Designing a minibinder against a DUF6630 domain-containing protein

A tryptophan, with its broad, flat indole ring, was the most distinctive residue at the site considered here on a DUF6630 domain-containing protein. The binder was a helical miniprotein of 63 residues.

Target sequence: MQWVMTDAFRQDLKQLVALLTNRPDLQWMNEMIDHYQWNDAEHDEFEPAYPVSDEELIAFRQVEIIGDLLQPEFMLQIDWNEGVDQLEAGIEDLLLSNFGVNRASFPNMRHYDNRTTIADERVLGDFNRELKKQGFNLANIISGDDNVWIIVYPTTAHSQVEQLMSQLGAELA

Starting binder sequence: MRFDELRRQFPVSEQQKYDQFVDSVPDDSIESFAEAFEDFKDNFSDRRQRIVQKYINFKRALQ

A model of the two together, with the target as the first chain:
Amino acid sequence: MQWVMTDAFRQDLKQLVALLTNRPDLQWMNEMIDHYQWNDAEHDEFEPAYPVSDEELIAFRQVEIIGDLLQPEFMLQIDWNEGVDQLEAGIEDLLLSNFGVNRASFPNMRHYDNRTTIADERVLGDFNRELKKQGFNLANIISGDDNVWIIVYPTTAHSQVEQLMSQLGAELA
Amino acid sequence: MRFDELRRQFPVSEQQKYDQFVDSVPDDSIESFAEAFEDFKDNFSDRRQRIVQKYINFKRALQ
């Protein structure tokens, strides 16, 4: 079966982007979404040991498309073994760039030693709790690789973000 | 203004630096923009460089 990026998928992605930023001018991003074309040669990252269903292939491509289009403007992609300071810097940049937040409050770095990585089970939760006090949610989009995909958005948008992720075929952790 | 859609992806504090870069671009073509960016890119963070490169790649693909 030939993968075709549907109008519904493009529309859902535009709606998602509109929740990940309060900036008013999304015209070039919407244009990028409308003209996006899947290229197998640029995404030959999956080679299964056995045949996969067409449904599985479509789901994999949907997640890859989300990654291609959301990063770096609307999503932080960071290696699971990166330090907590790199996570903080990335989230601070997303909040500043997309929501104009100058000085976000983050977990006290003294709770982590300098070998603690974002894979530590408490780290993303700690960040999410601090961001919620400031009206924002942190969420992790499940990727197919060893990177952690992070989005931030207003807490009031959480139900819409969850619904759009489900419609896009992606999973939040 | 030239390349204004990309300008809006930058924080307000960095937009003057973005404008200095755009002023160095000799015409409106994406190839002139890309060539000028190679000389200017070290003035921006890695994340800003990736944003600009993504824009360049997209505009080239439309040609």

That tryptophan, Trp28, belonged to a helical part of the target along with Glu31, Met32 and His35. The site also included the loop residues Arg23, Asp25, Gln71, Pro72 and Glu73, and a helical stretch around Asp93. All structures and binding outcomes below came from computational prediction, not from measurement.

Each design was made from the working design, the best so far, and compared with it. Mutations always refer to the binder. The starting sequence, which could not be placed reliably on the target, was the first working design.

1. M1S left predicted affinity essentially unchanged. The mutation put a small, polar serine in place of the flexible methionine at the binder's N-terminus. Ser1 formed no lasting contact with the target, and the starting sequence remained the working design.

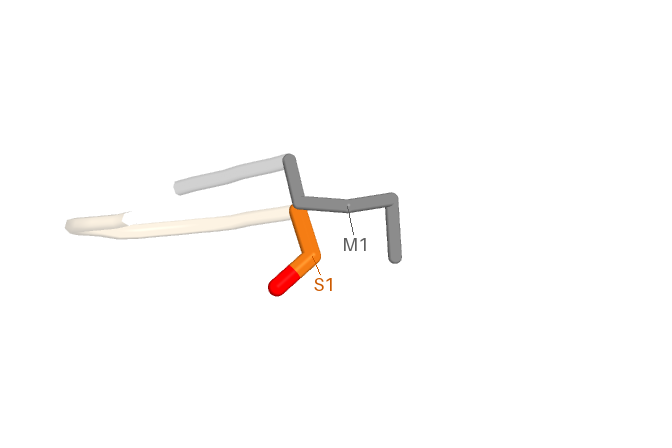
M1S, with no target residue near enough to draw; close-ups show the old side chain in gray, the new one in orange and target residues in blue. Dashes in these pictures mark polar contacts in a single prediction; a bond that most other predictions lack is treated as absent in the text.

2. R47E and R48W together were predicted to impair binding. Two positive charges in the binder's helix 4 gave way to an acid and a bulky aromatic. Neither version had a dependable placement on the target, so contacts could not explain the loss. Both arginines stayed.

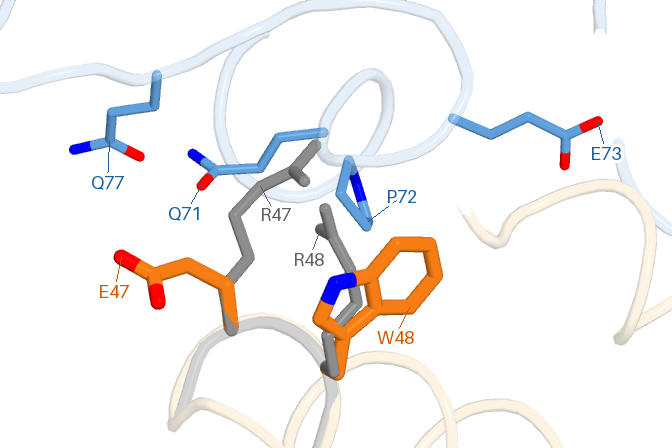
R47E and R48W near target Gln71, Pro72, Glu73 and Gln77, with the old binder laid onto the new pose.

3. With Q9V, predicted affinity rose. The binder now took up a well-defined position, with Val9 in helix 1 resting against target Trp28. A small nonpolar side chain plausibly suited the indole ring better than the polar glutamine had. This became the working design.

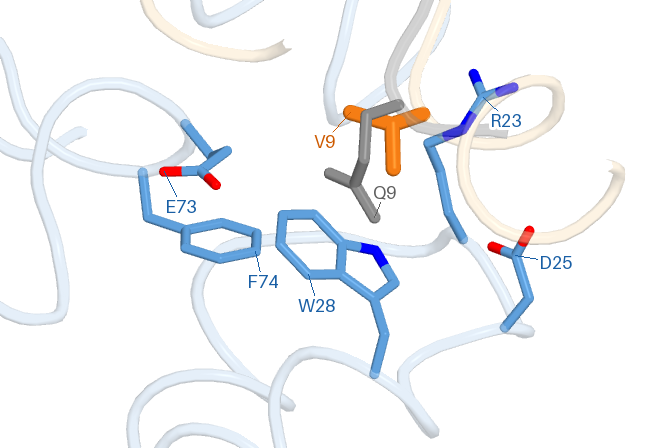
Q9V with target Arg23, Asp25, Trp28, Glu73 and Phe74.

4. The pair E5S and L62Y was predicted to destabilize the complex. In the working design, Glu5 in helix 1 lay against target Trp28, and Leu62 at the end of helix 4 met target His35. The variant had no reliable placement. Serine may have been too short or tyrosine too bulky, but the effects could not be separated. Neither was kept.

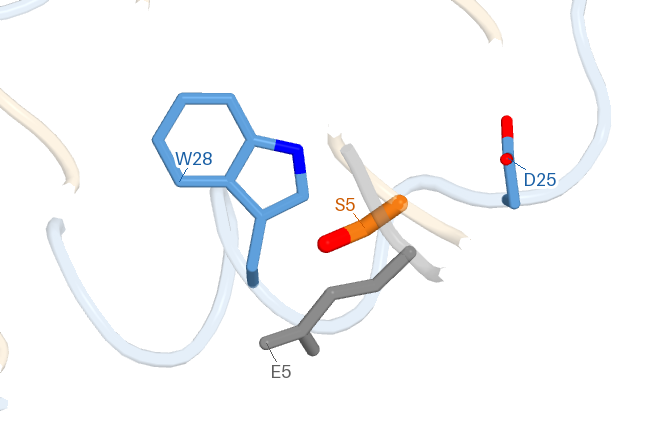
E5S beside target Asp25 and Trp28, with the variant laid onto the earlier design's pose.

5. M1S, now in the Val9 background, made no appreciable difference to predicted affinity. Neither methionine nor serine held a contact with the target. Binder Glu5 came close to the similarly charged target Glu31, without an evident net cost. The working design retained Met1.

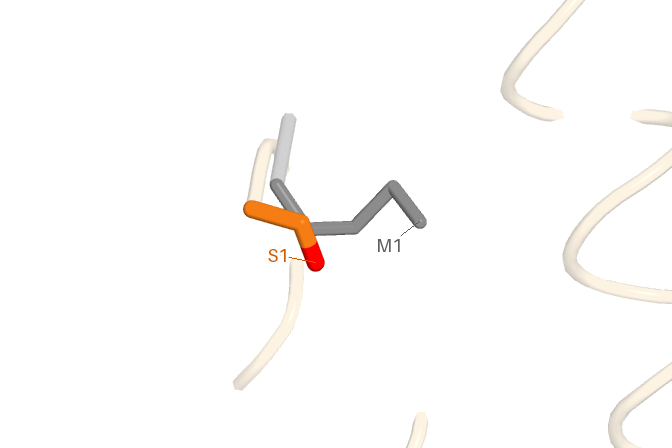
M1S, with no target residue close enough to be drawn.

6. F58K caused predicted affinity to fall sharply. Phe58, in helix 4, had covered target Glu31 and Met32, and with lysine the binder lost its defined position. Although lysine could in principle pair with glutamate, the broad ring probably mattered more, since methionine and the carbon stem of glutamate both offer nonpolar surface. Phe58 stayed.

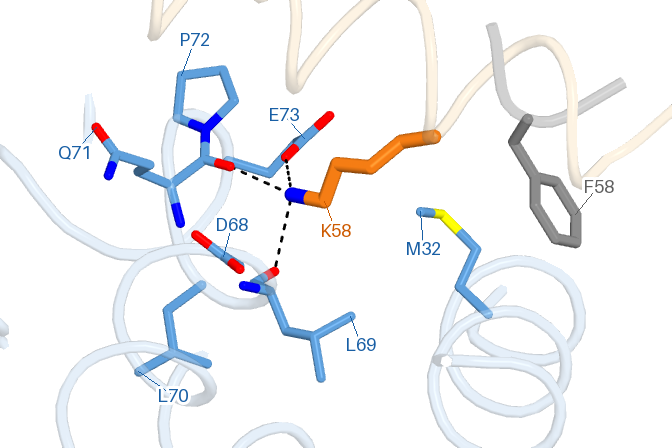
F58K with target Met32 and the stretch from Asp68 to Glu73.

7. Combining K54F with K59D was predicted to impair binding severely. In helix 4, Lys54 had touched target Met32 and Glu73, formed a salt bridge with Glu73, and hydrogen-bonded to the backbone of Leu69 and Gln71. Lys59 had only grazed target Glu31. Phenylalanine could supply none of those polar bonds, and aspartate may have repelled Glu31. Either could explain the variant's uncertain placement, and both were discarded.

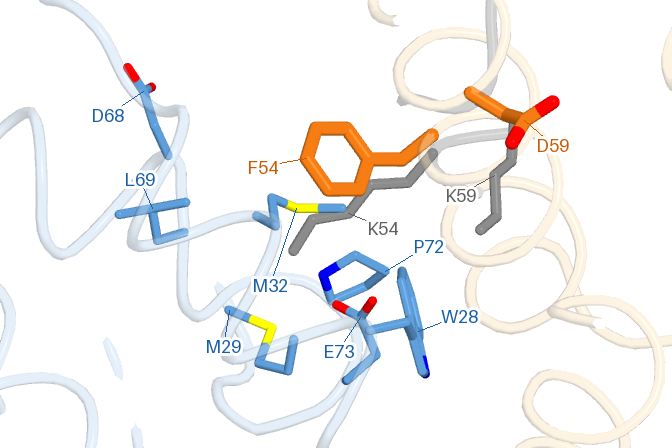
K54F and K59D near target Trp28, Met32, Leu69 and Glu73, with the variant laid onto the earlier design's pose.

8. L62Q lowered predicted affinity steeply. Leu62 had leaned on the ring of target His35, and with a polar side chain of similar size the binder could no longer be placed with confidence. The nonpolar contact seemed to matter, at least in this background, and leucine was retained.

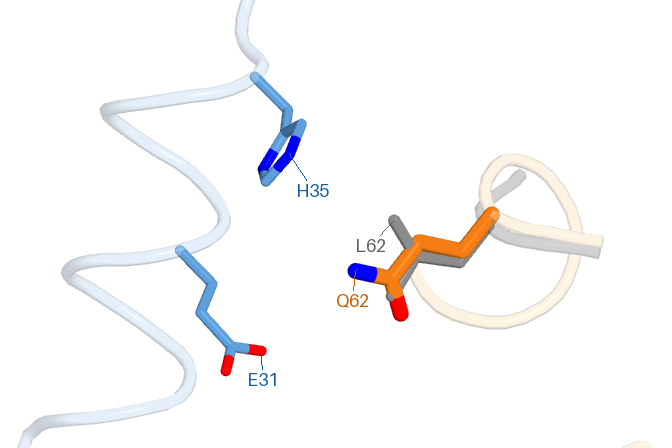
L62Q beside target Glu31 and His35.

9. F58L was predicted to destabilize the complex greatly. Leucine preserved the nonpolar character of Phe58, yet the defined fit over target Glu31 and Met32 disappeared. Taken with the lysine result, this suggested that the position needed the size or flat shape of the ring as well as its hydrophobicity. The working design did not change.

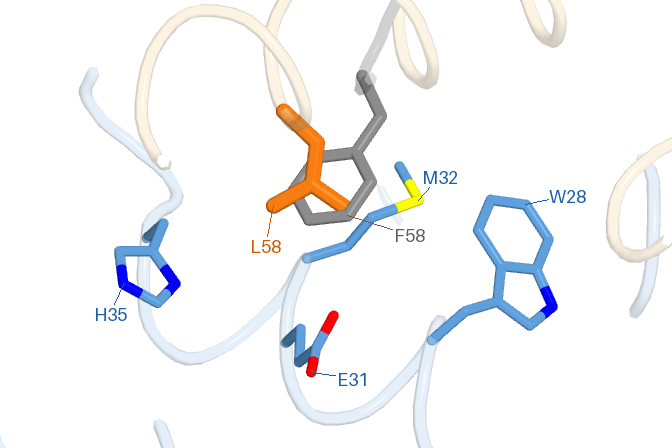
F58L with target Trp28, Glu31, Met32 and His35.

10. When F10L and R50P were introduced together, predicted affinity fell. Phe10, in the loop after helix 1, had made a backbone hydrogen bond to target Arg23, while Arg50 had rested on target Pro72. The variant's placement was unreliable. Proline lacks a backbone NH and may have distorted helix 4, although leucine could also have contributed. Both mutations were dropped.

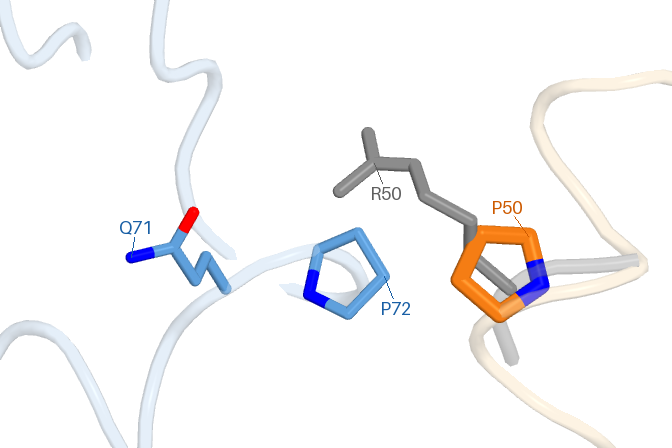
R50P beside target Gln71 and Pro72.

11. Y55H was predicted to impair binding heavily. Tyr55 in helix 4 had lain against target Trp28, and with histidine no dependable arrangement emerged. The smaller, more polar ring probably covered the indole less well, so aromatic character alone appeared insufficient. Tyrosine was kept.

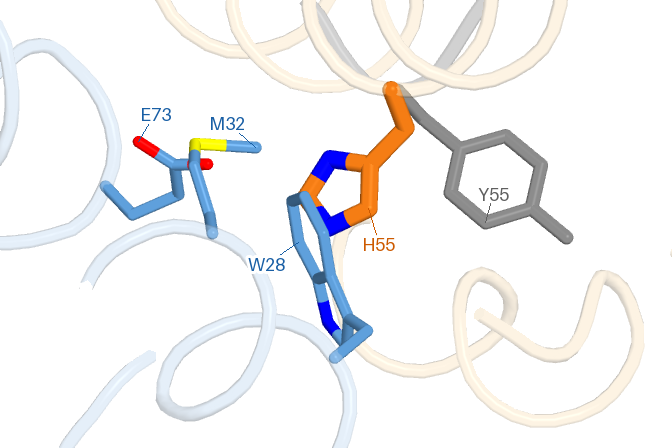
Y55H near target Trp28, Met32 and Glu73, with the variant laid onto the earlier design's pose.

12. Predicted affinity fell with R47A. Arg47 had hydrogen-bonded to the backbone of target Pro72 and lain against target Asp93, forming a salt bridge with it. Alanine has neither the reach nor the hydrogen-bond donor to span those points, which probably explained why the binder lost its settled position. Arg47 stayed.

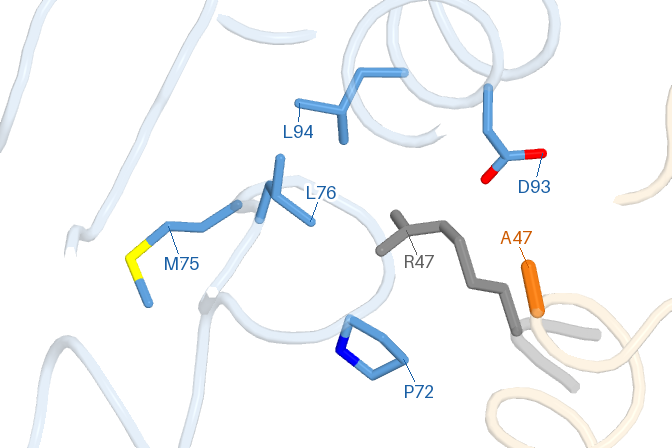
R47A with target Pro72, Met75, Leu76, Asp93 and Leu94.

13. R47W together with L62Q left predicted affinity about level. Trp47 gave up the salt bridge but kept a hydrogen bond to the target Pro72 backbone and spread across Pro72, Asp93 and Ser97. Gln62 traded the contact with target His35 for a hydrogen bond to Glu31. Binder Arg8 lost its salt bridge to target Asp25, and Val9 left Trp28. Because L62Q alone had been so costly, tryptophan apparently compensated for it, perhaps through its broad surface. With no net gain, the pair was not adopted.

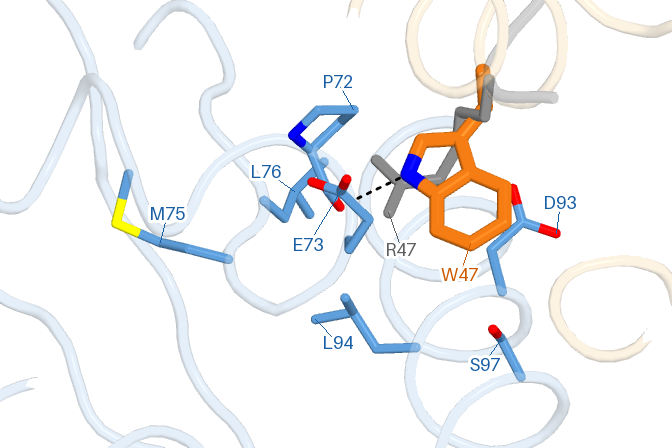
R47W among target Pro72, Glu73, Leu76, Asp93 and Ser97.

14. F10Q was predicted to destabilize the complex severely, and the binder's placement became uncertain. The only target contact of Phe10 had been its backbone hydrogen bond to Arg23, which glutamine could equally make, so contacts did not explain the result. The ring may have supported the binder's own structure. Phenylalanine remained.

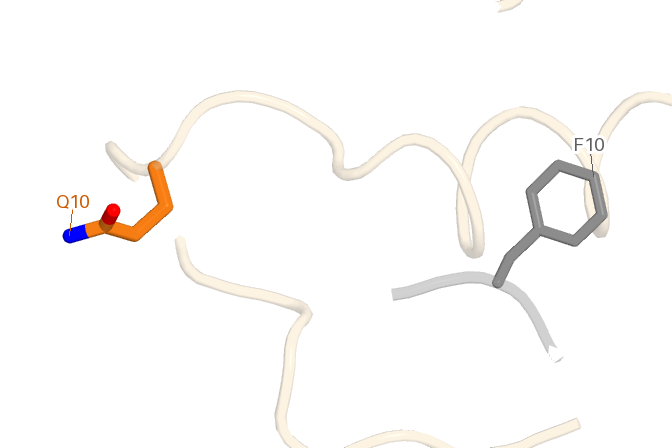
F10Q, with the variant laid onto the earlier design's pose and no target residue near enough to draw.

15. F10Y also lowered predicted affinity, though less drastically. Tyrosine added only a hydroxyl and left the backbone groups available to target Arg23, yet the complex was again poorly defined. One possible reading was that the loop needed a fully nonpolar ring, which leucine, glutamine and tyrosine all lacked. The mutation was set aside.

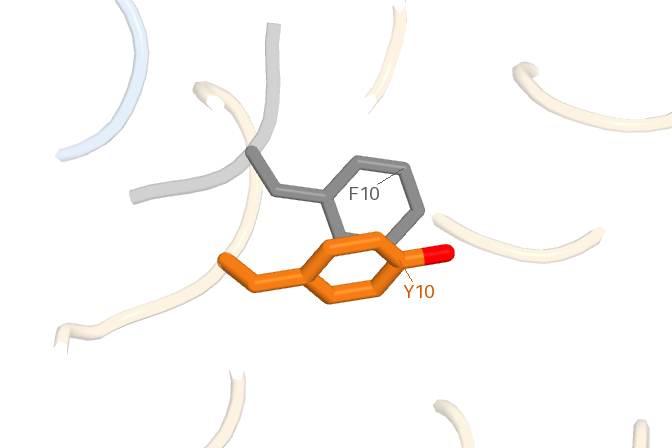
F10Y, with no target residue within drawing range.

16. R50A and K54Q together were predicted to improve binding. Ala50 still touched target Pro72, so a methyl group sufficed for that contact. Gln54 lost the salt bridge to target Glu73 but stayed on Met32 and hydrogen-bonded to the backbone of Asp68 and Gln71. Binder Arg8 moved its salt bridge from target Asp25 to Glu73 and gained a hydrogen bond to the Asp25 backbone. Binder Val9 left Trp28, and Glu5 approached target Glu31. Neither mutation could be credited alone, but position 54 evidently did not require a charge here. Both entered the working design.

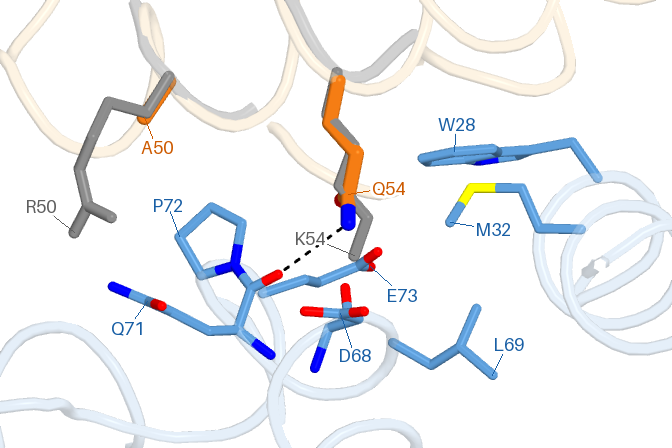
K54Q and R50A with target Met32, Asp68, Leu69, Gln71, Pro72 and Glu73.

17. With R2D, predicted affinity fell. Neither residue at this helix 1 position held a contact with the target. Binder Phe10 lost its backbone hydrogen bond to target Arg23, and Glu5 moved away from target Glu31, but these shifts offered no clear explanation. An added negative charge may have been unfavorable toward an acidic target. Arg2 was retained.

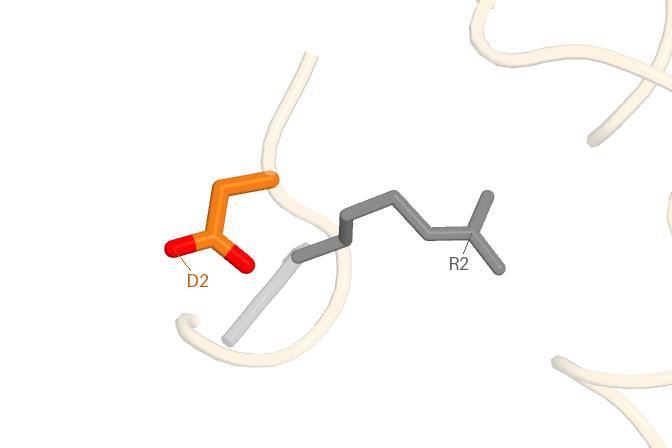
R2D, with no target residue close enough to appear.

18. R8G was predicted to stabilize the complex. Arg8 in helix 1 had touched target Asp25 and Leu26, hydrogen-bonded to the Asp25 backbone and formed a salt bridge with Glu73. Gly8 kept only the position's backbone hydrogen bond to target Arg23, and binder Phe10 lost its own bond to that residue. The lost contacts did not account for a gain. Perhaps removing a long side chain let the binder settle more comfortably. This became the working design.

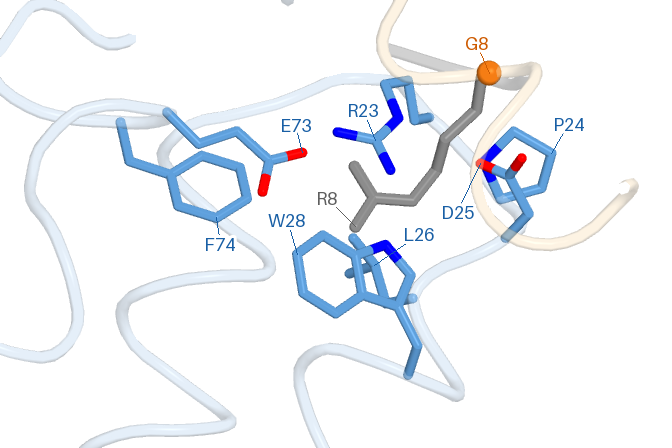
R8G with target Arg23, Asp25, Leu26, Trp28 and Glu73.

The best design overall carried R8G, Q9V, R50A and K54Q. It had a confidently modelled interface and far higher predicted affinity than the starting sequence.

Final binder sequence: MRFDELRGVFPVSEQQKYDQFVDSVPDDSIESFAEAFEDFKDNFSDRRQAIVQQYINFKRALQ

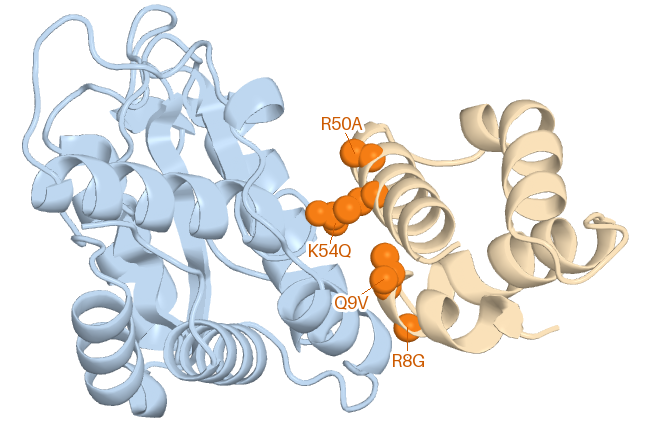
The whole final complex, with the target in pale blue, the binder in pale orange and the side chains that differ from the start as orange spheres.

The predictions favored a binder whose helix 4 carried most of the interface, with large ring-bearing side chains at its center. Tyr55 lay against target Trp28, joined by Ile51 and by Glu5 and Leu6 from helix 1. Phe58 covered target Glu31, Met32 and His35. Nonpolar Leu62 also met His35, and glutamine was tolerated there only alongside Trp47.

Near the target's Gln71 to Glu73 loop, the predictions favored long side chains able to donate hydrogen bonds. Gln54 reached the Gln71 backbone, while Arg47 bonded to the backbone of Pro72 and Glu73 and to Ser97. Between them, a small alanine sufficed at position 50. Positive charges met target acids, with Arg47 and Arg48 pairing with Asp93 and Lys59 with Glu31, although only Arg47 was tested alone.

At the end of helix 1, the predictions favored glycine at position 8 and valine at position 9, even though the Val9 contact with Trp28 did not persist. In the following loop, Pro11 met target Leu96 and Ser97, and phenylalanine was preferred at position 10. The changes to avoid were smaller or more polar replacements for Phe58 and Tyr55, truncation of Arg47, and the tested substitutions of Phe10. Added acids at positions 2, 47 and 59 and proline within helix 4 also appeared unfavorable, though all but R2D were seen only in combination.